An arginine set among two glutamates marks this site on the gamma subunit of Ruegeria sarcosine oxidase, bringing opposite charges together beside a glycine-rich loop. The binder is a 122-residue nanobody, with residues numbered sequentially along each chain. Every structure and outcome here is a computed prediction, untested by experiment.

Target: MFDLQKTPACGNTLPARFGDCRATEAEARHITSLAPRNGQRQALSDALREDFGFGLPERGAVHAANGGFVCPFGHAHYLMVSDRSVEQLASFAHMTDQSSAWVTVELVGTSATEILARLAPVDLNPGAFPVNSILQTEVARIHAILIRFGLMEFRIMAPRSMAKSLAREVTRAARNVESRRNVHA

Starting nanobody: QVQLAESGGGLVQAGGSLRLSCAASGRTDGIYAMGWFRQAPGKERDFVAGIKGGEGRTYYADSVKGRFTITRDNYKNTLYLQMDSLKPEDTAVYYCKGLVFSDSTGDDYDVWGQGTLVTVSS

The arginine is the target's R155, and the glutamates are E106 and E153, all on strands. From the binder's CDR2 loop, E55 forms a salt bridge with R155, and R57 forms one with E106. Binder Y32 in CDR1 and F101 in CDR3 rest against the target's V108. Each design is compared with its parent, the best design so far.

## Design 1

The E55→N + F101→D + D108→E variant is predicted to be a far weaker binder than the parent. It has no reliable placement, so its contacts are unknown. Asparagine cannot keep E55's salt bridge to the target's R155, aspartate puts charge where F101 covered the target's V108, and glutamate lengthens the side chain paired with the target's R22. Any of these could contribute.

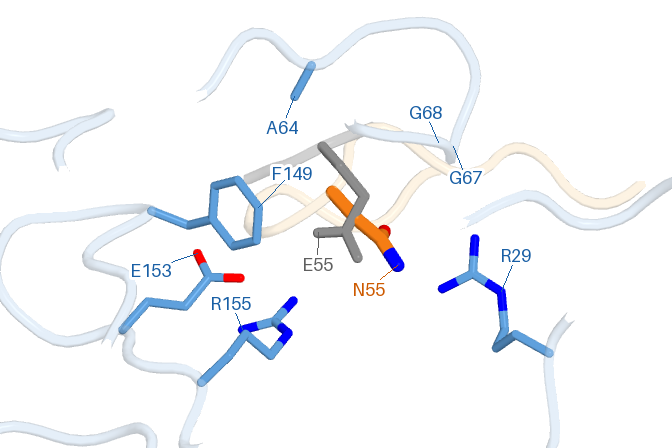
E55→N laid onto the parent's pose, with the old side chain gray, the new one orange and target residues, including G67 and R155, blue. Here and below, any dashes link polar atoms that lie close in one sampled model; a bond that most other predictions lack is treated as absent in the text.

## Design 2

If K52→R is introduced, predicted binding stays about the same. In CDR2, K52 has no stable contact, whereas arginine pairs with the target's E106, close to the like-charged R155. Binder R57 gives up E106 for the target's D83, and binder D108 gains the target's R17. The salt bridges seem largely reshuffled, and the parent is kept.

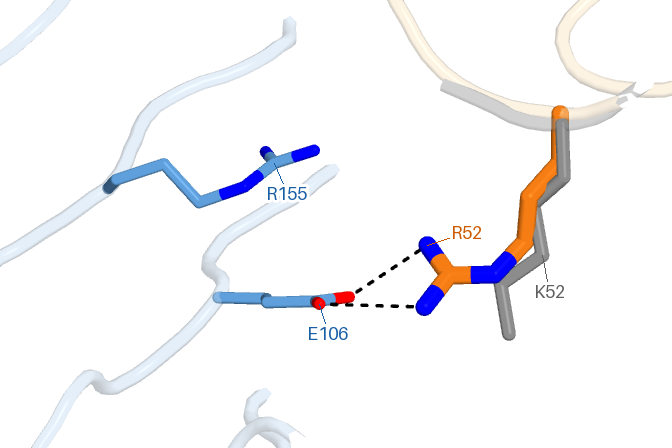
K52→R with target E106 and R155.

## Design 3

G53→D appears highly detrimental to predicted binding. This CDR2 glycine only grazes the target's E153 and R155, yet the variant finds no dependable pose. There may be no room for a side chain, or the loop may need glycine's backbone flexibility.

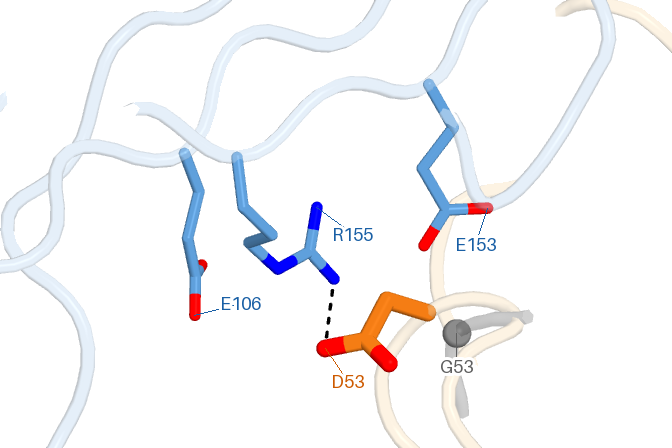
G53→D with target E106, E153 and R155.

## Design 4

Once Y32→N + G54→P + G56→R is introduced, the modelled interaction weakens, and the pose becomes uncertain. In the parent, Y32 hydrogen-bonds to the target's E106 and lies against V108 and E153, while the backbones of G54 and G56 bond to the target's E153 and G67, respectively. Removing the ring or constraining the loop could each explain the loss.

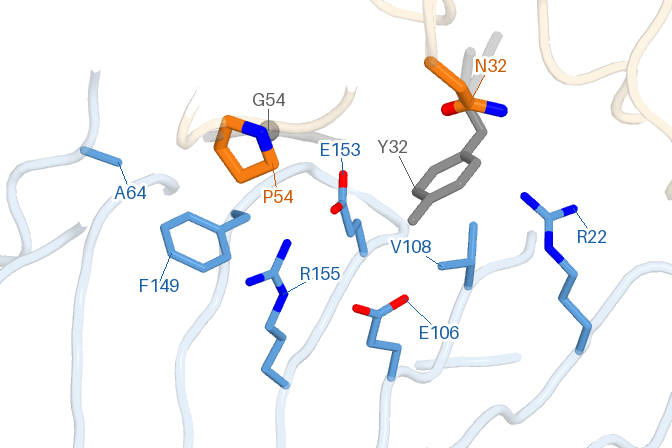
G54→P and Y32→N with target E106, V108 and E153.

## Design 5

The F101→W variant's predicted affinity sinks far below the parent's. Phenylalanine fits against the target's V108 and G109, whereas the tryptophan variant cannot be placed reliably. Both rings are aromatic, so the likely problem is tryptophan's greater size or different shape.

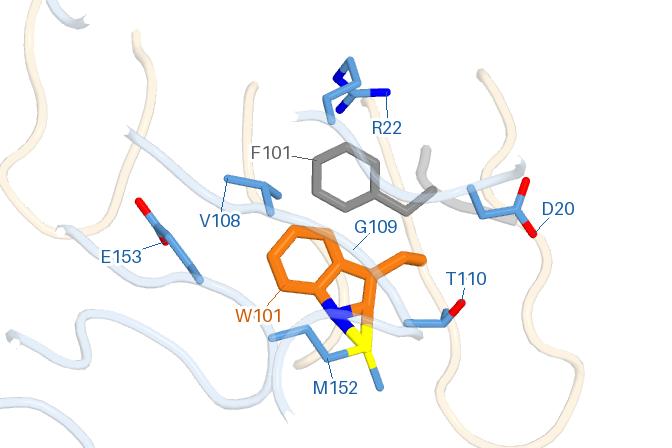
F101→W with target V108, G109 and M152.

## Design 6

According to the prediction, the R57→W variant binds better than the parent. Arginine pairs with the target's E106 but also sits near the positive R29 and R155. Tryptophan instead spreads across the target's R29, G67, G68, V81, S82 and D83. Binder E55 gains a backbone hydrogen bond to the target's G68, and binder Y59 bonds to R29.

A broad, neutral ring probably relieves repulsion while covering more surface, outweighing the lost salt bridge. This design becomes the parent.

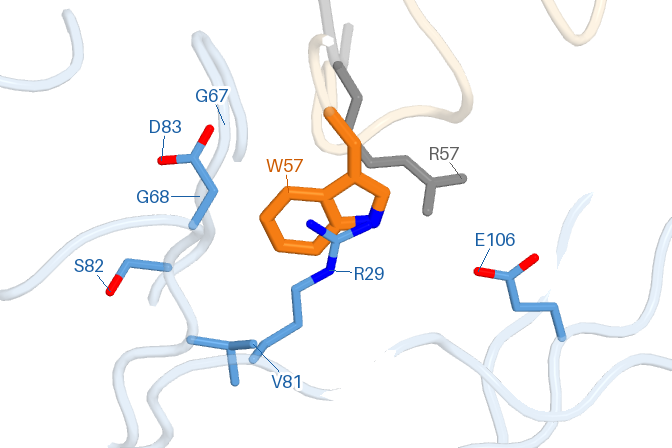
R57→W with target R29, G67, G68, V81, S82 and D83.

## Design 7

The G53→Y variant is modelled as much the weaker binder, with no settled pose. Tyrosine beside the target's E153 and R155 fares like aspartate despite very different chemistry, which points to space or backbone shape more than charge.

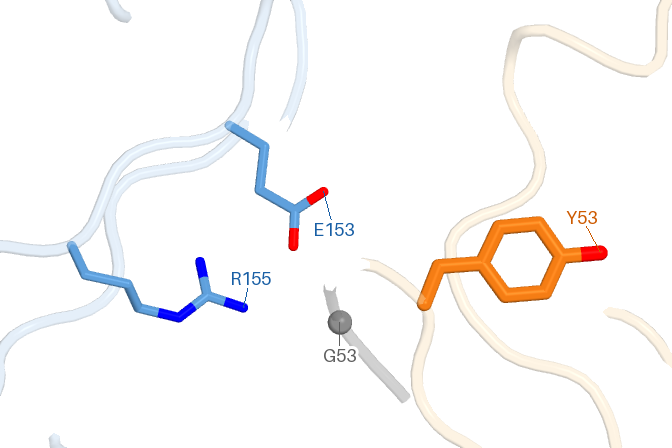
G53→Y with target E153 and R155.

## Design 8

If E55→V + W57→D + S102→Q is introduced, binding is expected to weaken sharply. Valine keeps the backbone bond to the target's G67 but loses the one to G68, along with the R155 salt bridge. Aspartate pairs with the target's R29 and R155 but gives up tryptophan's broad contact. Binder Y59 also loses the target's E27 and R29, while position 102 still just brushes the target's T110. The new salt bridges apparently cannot repay these losses.

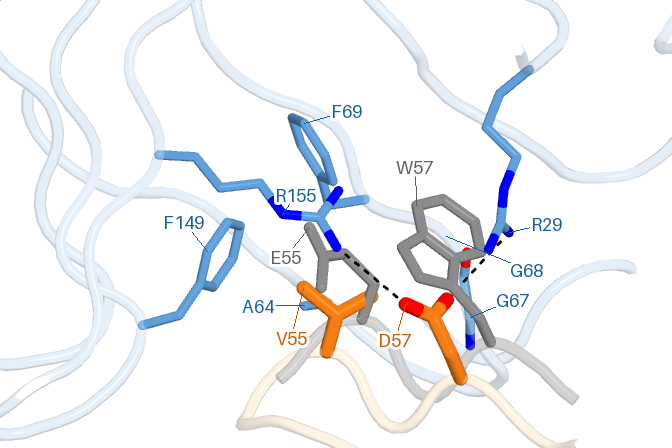
E55→V and W57→D with target R29, G67, F149 and R155.

## Design 9

G53→R + F101→Y + D107→N appears very damaging to predicted binding and leaves the pose unresolved. Arginine replaces the sensitive glycine, tyrosine adds a hydroxyl to the ring against the target's V108, G109 and M152, and asparagine replaces a residue that merely skims the target's G19. Earlier results make position 53 a suspect, but the effects cannot be separated.

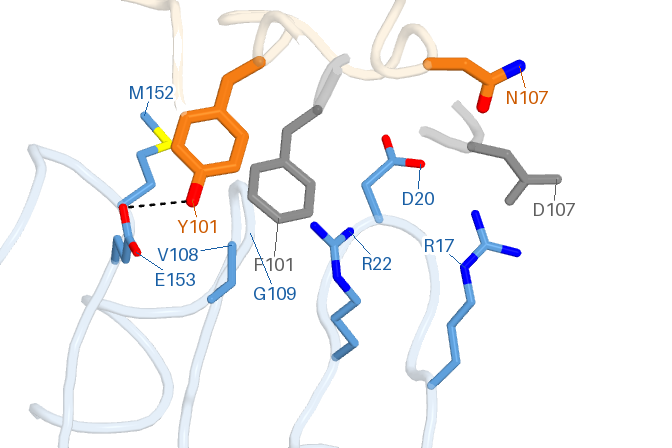
F101→Y and D107→N with target D20, V108, G109 and M152.

## Design 10

Once Y59→H is introduced, the predicted interaction persists essentially unaltered. This CDR2 tyrosine touches the target's L4 and hydrogen-bonds to E27 and R29. Histidine holds none of these contacts, and binder W57 loses the target's V81. These interactions therefore seem to contribute little. The parent keeps Y59.

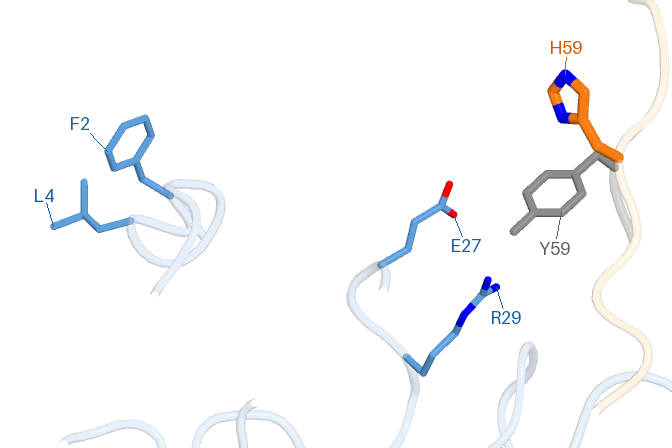
Y59→H with target L4, E27 and R29.

## Design 11

The E55→T variant's computed affinity falls well below the parent's, and no reliable pose emerges. Glutamate lies along the target's F69 and F149 and reaches R155, while its backbone bonds to G67 and G68. Short, branched and neutral, threonine probably cannot reproduce that arrangement.

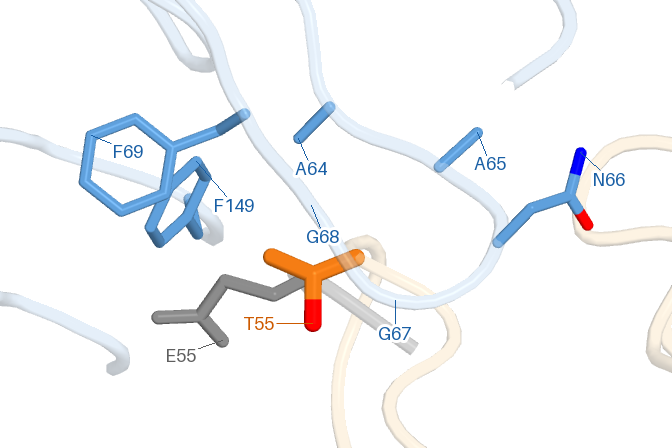
E55→T laid onto the parent's pose, with target G67, G68, F69 and F149.

## Design 12

According to the prediction, K52→N + L99→G + D108→N binds far worse than the parent. In the parent, K52 touches the target's F2, L99 grazes its R22, and D108 forms salt bridges with its R17 and R22. Neutralizing D108 rules out those bridges, and glycine may loosen CDR3, but with no trustworthy pose the cause stays open.

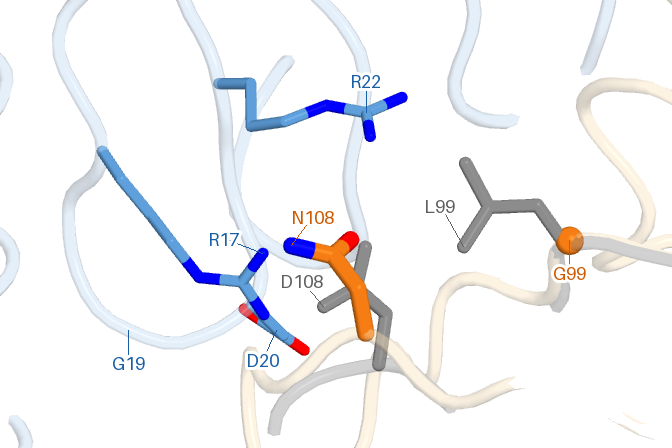
D108→N and L99→G laid onto the parent's pose, with target R17 and R22.

## Design 13

The E55→D variant is predicted to be by far the weaker binder and has no clear placement. Aspartate keeps the charge but is one carbon shorter. Charge alone thus seems insufficient: the side chain probably needs glutamate's length to contact the target's F69 and F149 and still reach R155.

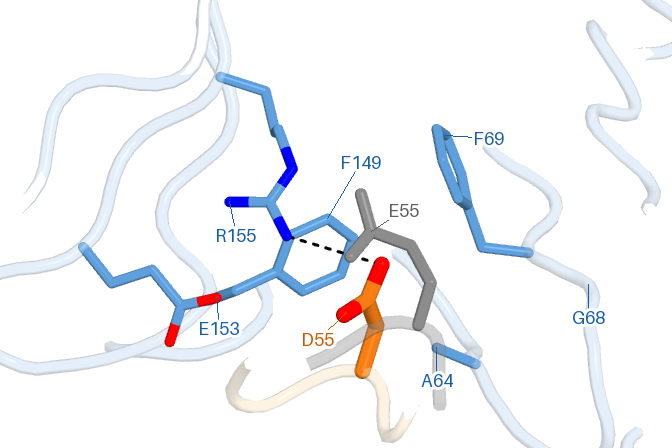
E55→D with target F69, F149 and R155.

## Design 14

If G54→A is introduced, predicted binding improves. Alanine preserves the backbone hydrogen bond to the target's E153 and adds a methyl group against F149. Binder K52 gains a salt bridge to the target's E106, although binder G56 and Y59 lose hydrogen bonds to the target's G67 and E27, respectively. The methyl plausibly fills a small hydrophobic gap and steadies the loop. This design becomes the parent.

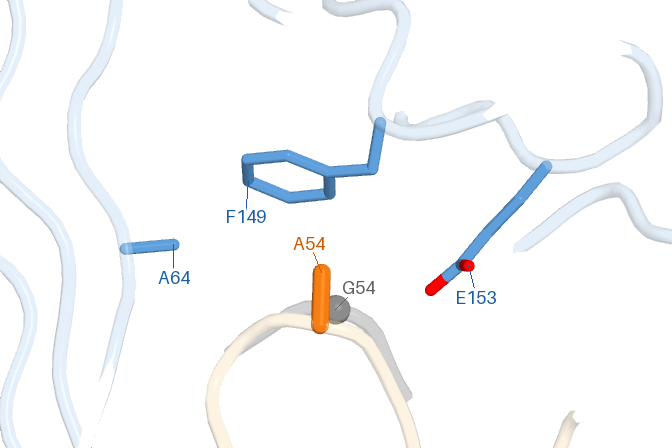
G54→A with target A64, F149 and E153.

## Design 15

G35→S + I51→V + K52→S appears detrimental to predicted binding. Both serines contact the target's F2, and the valine brushes it, but position 52 loses its salt bridge to the target's E106. That loss is a plausible cause, though no variant isolates it.

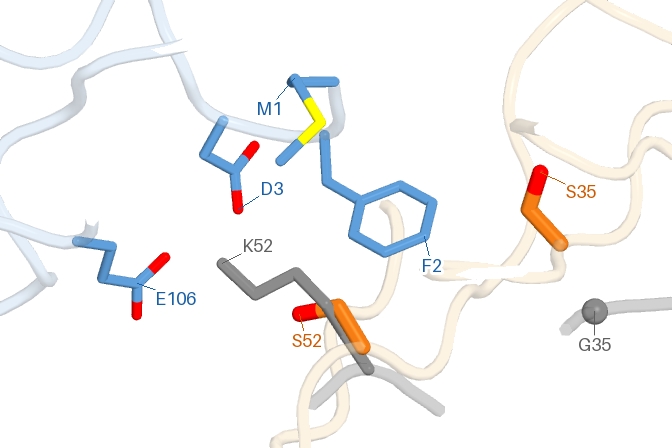
K52→S and G35→S with target F2 and E106.

## Design 16

Once E55→D is introduced into the current parent, the modelled interaction weakens greatly, again without a dependable pose. Here E55's backbone bonds to the target's N66 as well as G67 and G68. Having alanine next door evidently does not make up for aspartate's shorter reach.

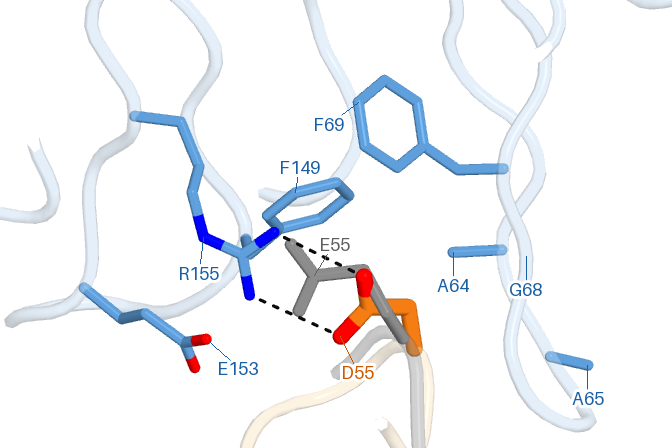
E55→D with target G68, F69, F149 and R155.

## Design 17

The K52→R + D103→Q + D107→Y variant's predicted affinity rises above the parent's. Arginine keeps the salt bridge to the target's E106, despite nearby R29 and R155. In CDR3, Q103 lightly touches the target's L151 and M152, and Y107 its D20 and T110. The backbone of binder G106 gains hydrogen bonds to the target's T110 and R181, while binder D108 settles against the target's R22 and lets go of R17.

Removing two negative charges may help CDR3 seat itself. K52→R alone made no difference in an earlier parent, however, and no single replacement can take the credit. All three are carried forward.

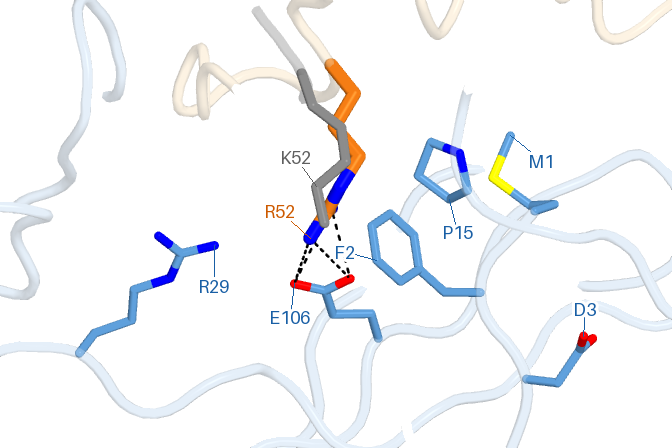
K52→R with target R29 and E106.

## Design 18

According to the prediction, the A33→L variant binds much worse than the parent. This CDR1 alanine has no stable target contact. Leucine reaches the target's M1, and the pose shifts: binder D108 regains the target's R17, but E55, L99 and G106 lose contacts with the target's G68, R22 and R181, respectively. The added bulk probably pushes the binder out of position.

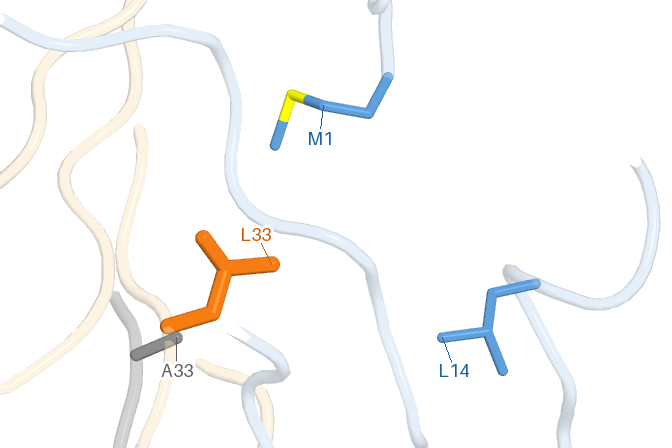
A33→L with target M1 and L14.

## What the target asks of a binder

The best design overall is design 17, which carries K52→R + G54→A + R57→W + D103→Q + D107→Y. It has a confidently modelled interface and is predicted to bind far better than the starting nanobody.

Final nanobody: QVQLAESGGGLVQAGGSLRLSCAASGRTDGIYAMGWFRQAPGKERDFVAGIRGAEGWTYYADSVKGRFTITRDNYKNTLYLQMDSLKPEDTAVYYCKGLVFSQSTGYDYDVWGQGTLVTVSS

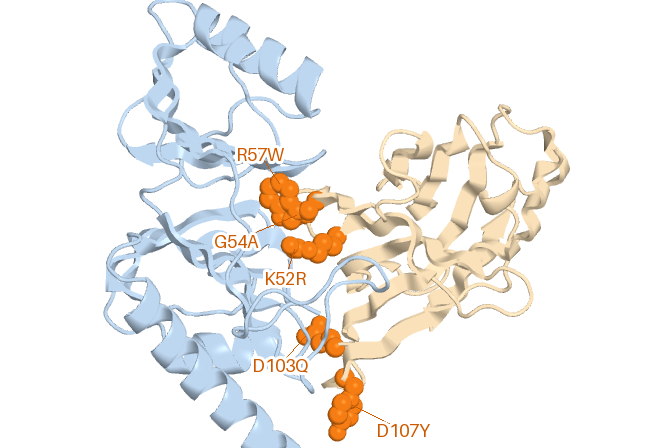
The final complex, with the target pale blue, the binder pale orange and side chains that differ from the start as orange spheres.

The predictions favor an interface centered on CDR2. Binder position 55 needs glutamate, long enough to pair with the target's R155 while its backbone follows the N66–G68 loop. Position 57 favors a broad aromatic ring between that loop and the target's R29, and position 54 a methyl against the target's F149. Position 53 is best left as glycine, and either lysine or arginine at 52 can pair with the target's E106.

Alongside CDR2, the best design keeps binder Y32 and F101 against the target's V108, D108 paired with the target's R22, and the G106 backbone bonded to the target's T110 and R181. Binder position 59 tolerates histidine as well as tyrosine.

The predictions argue against shortening position 55, adding a side chain at 53, or enlarging 33 or 101. On this mixed-charge surface, they favor a close fit over simply adding salt bridges.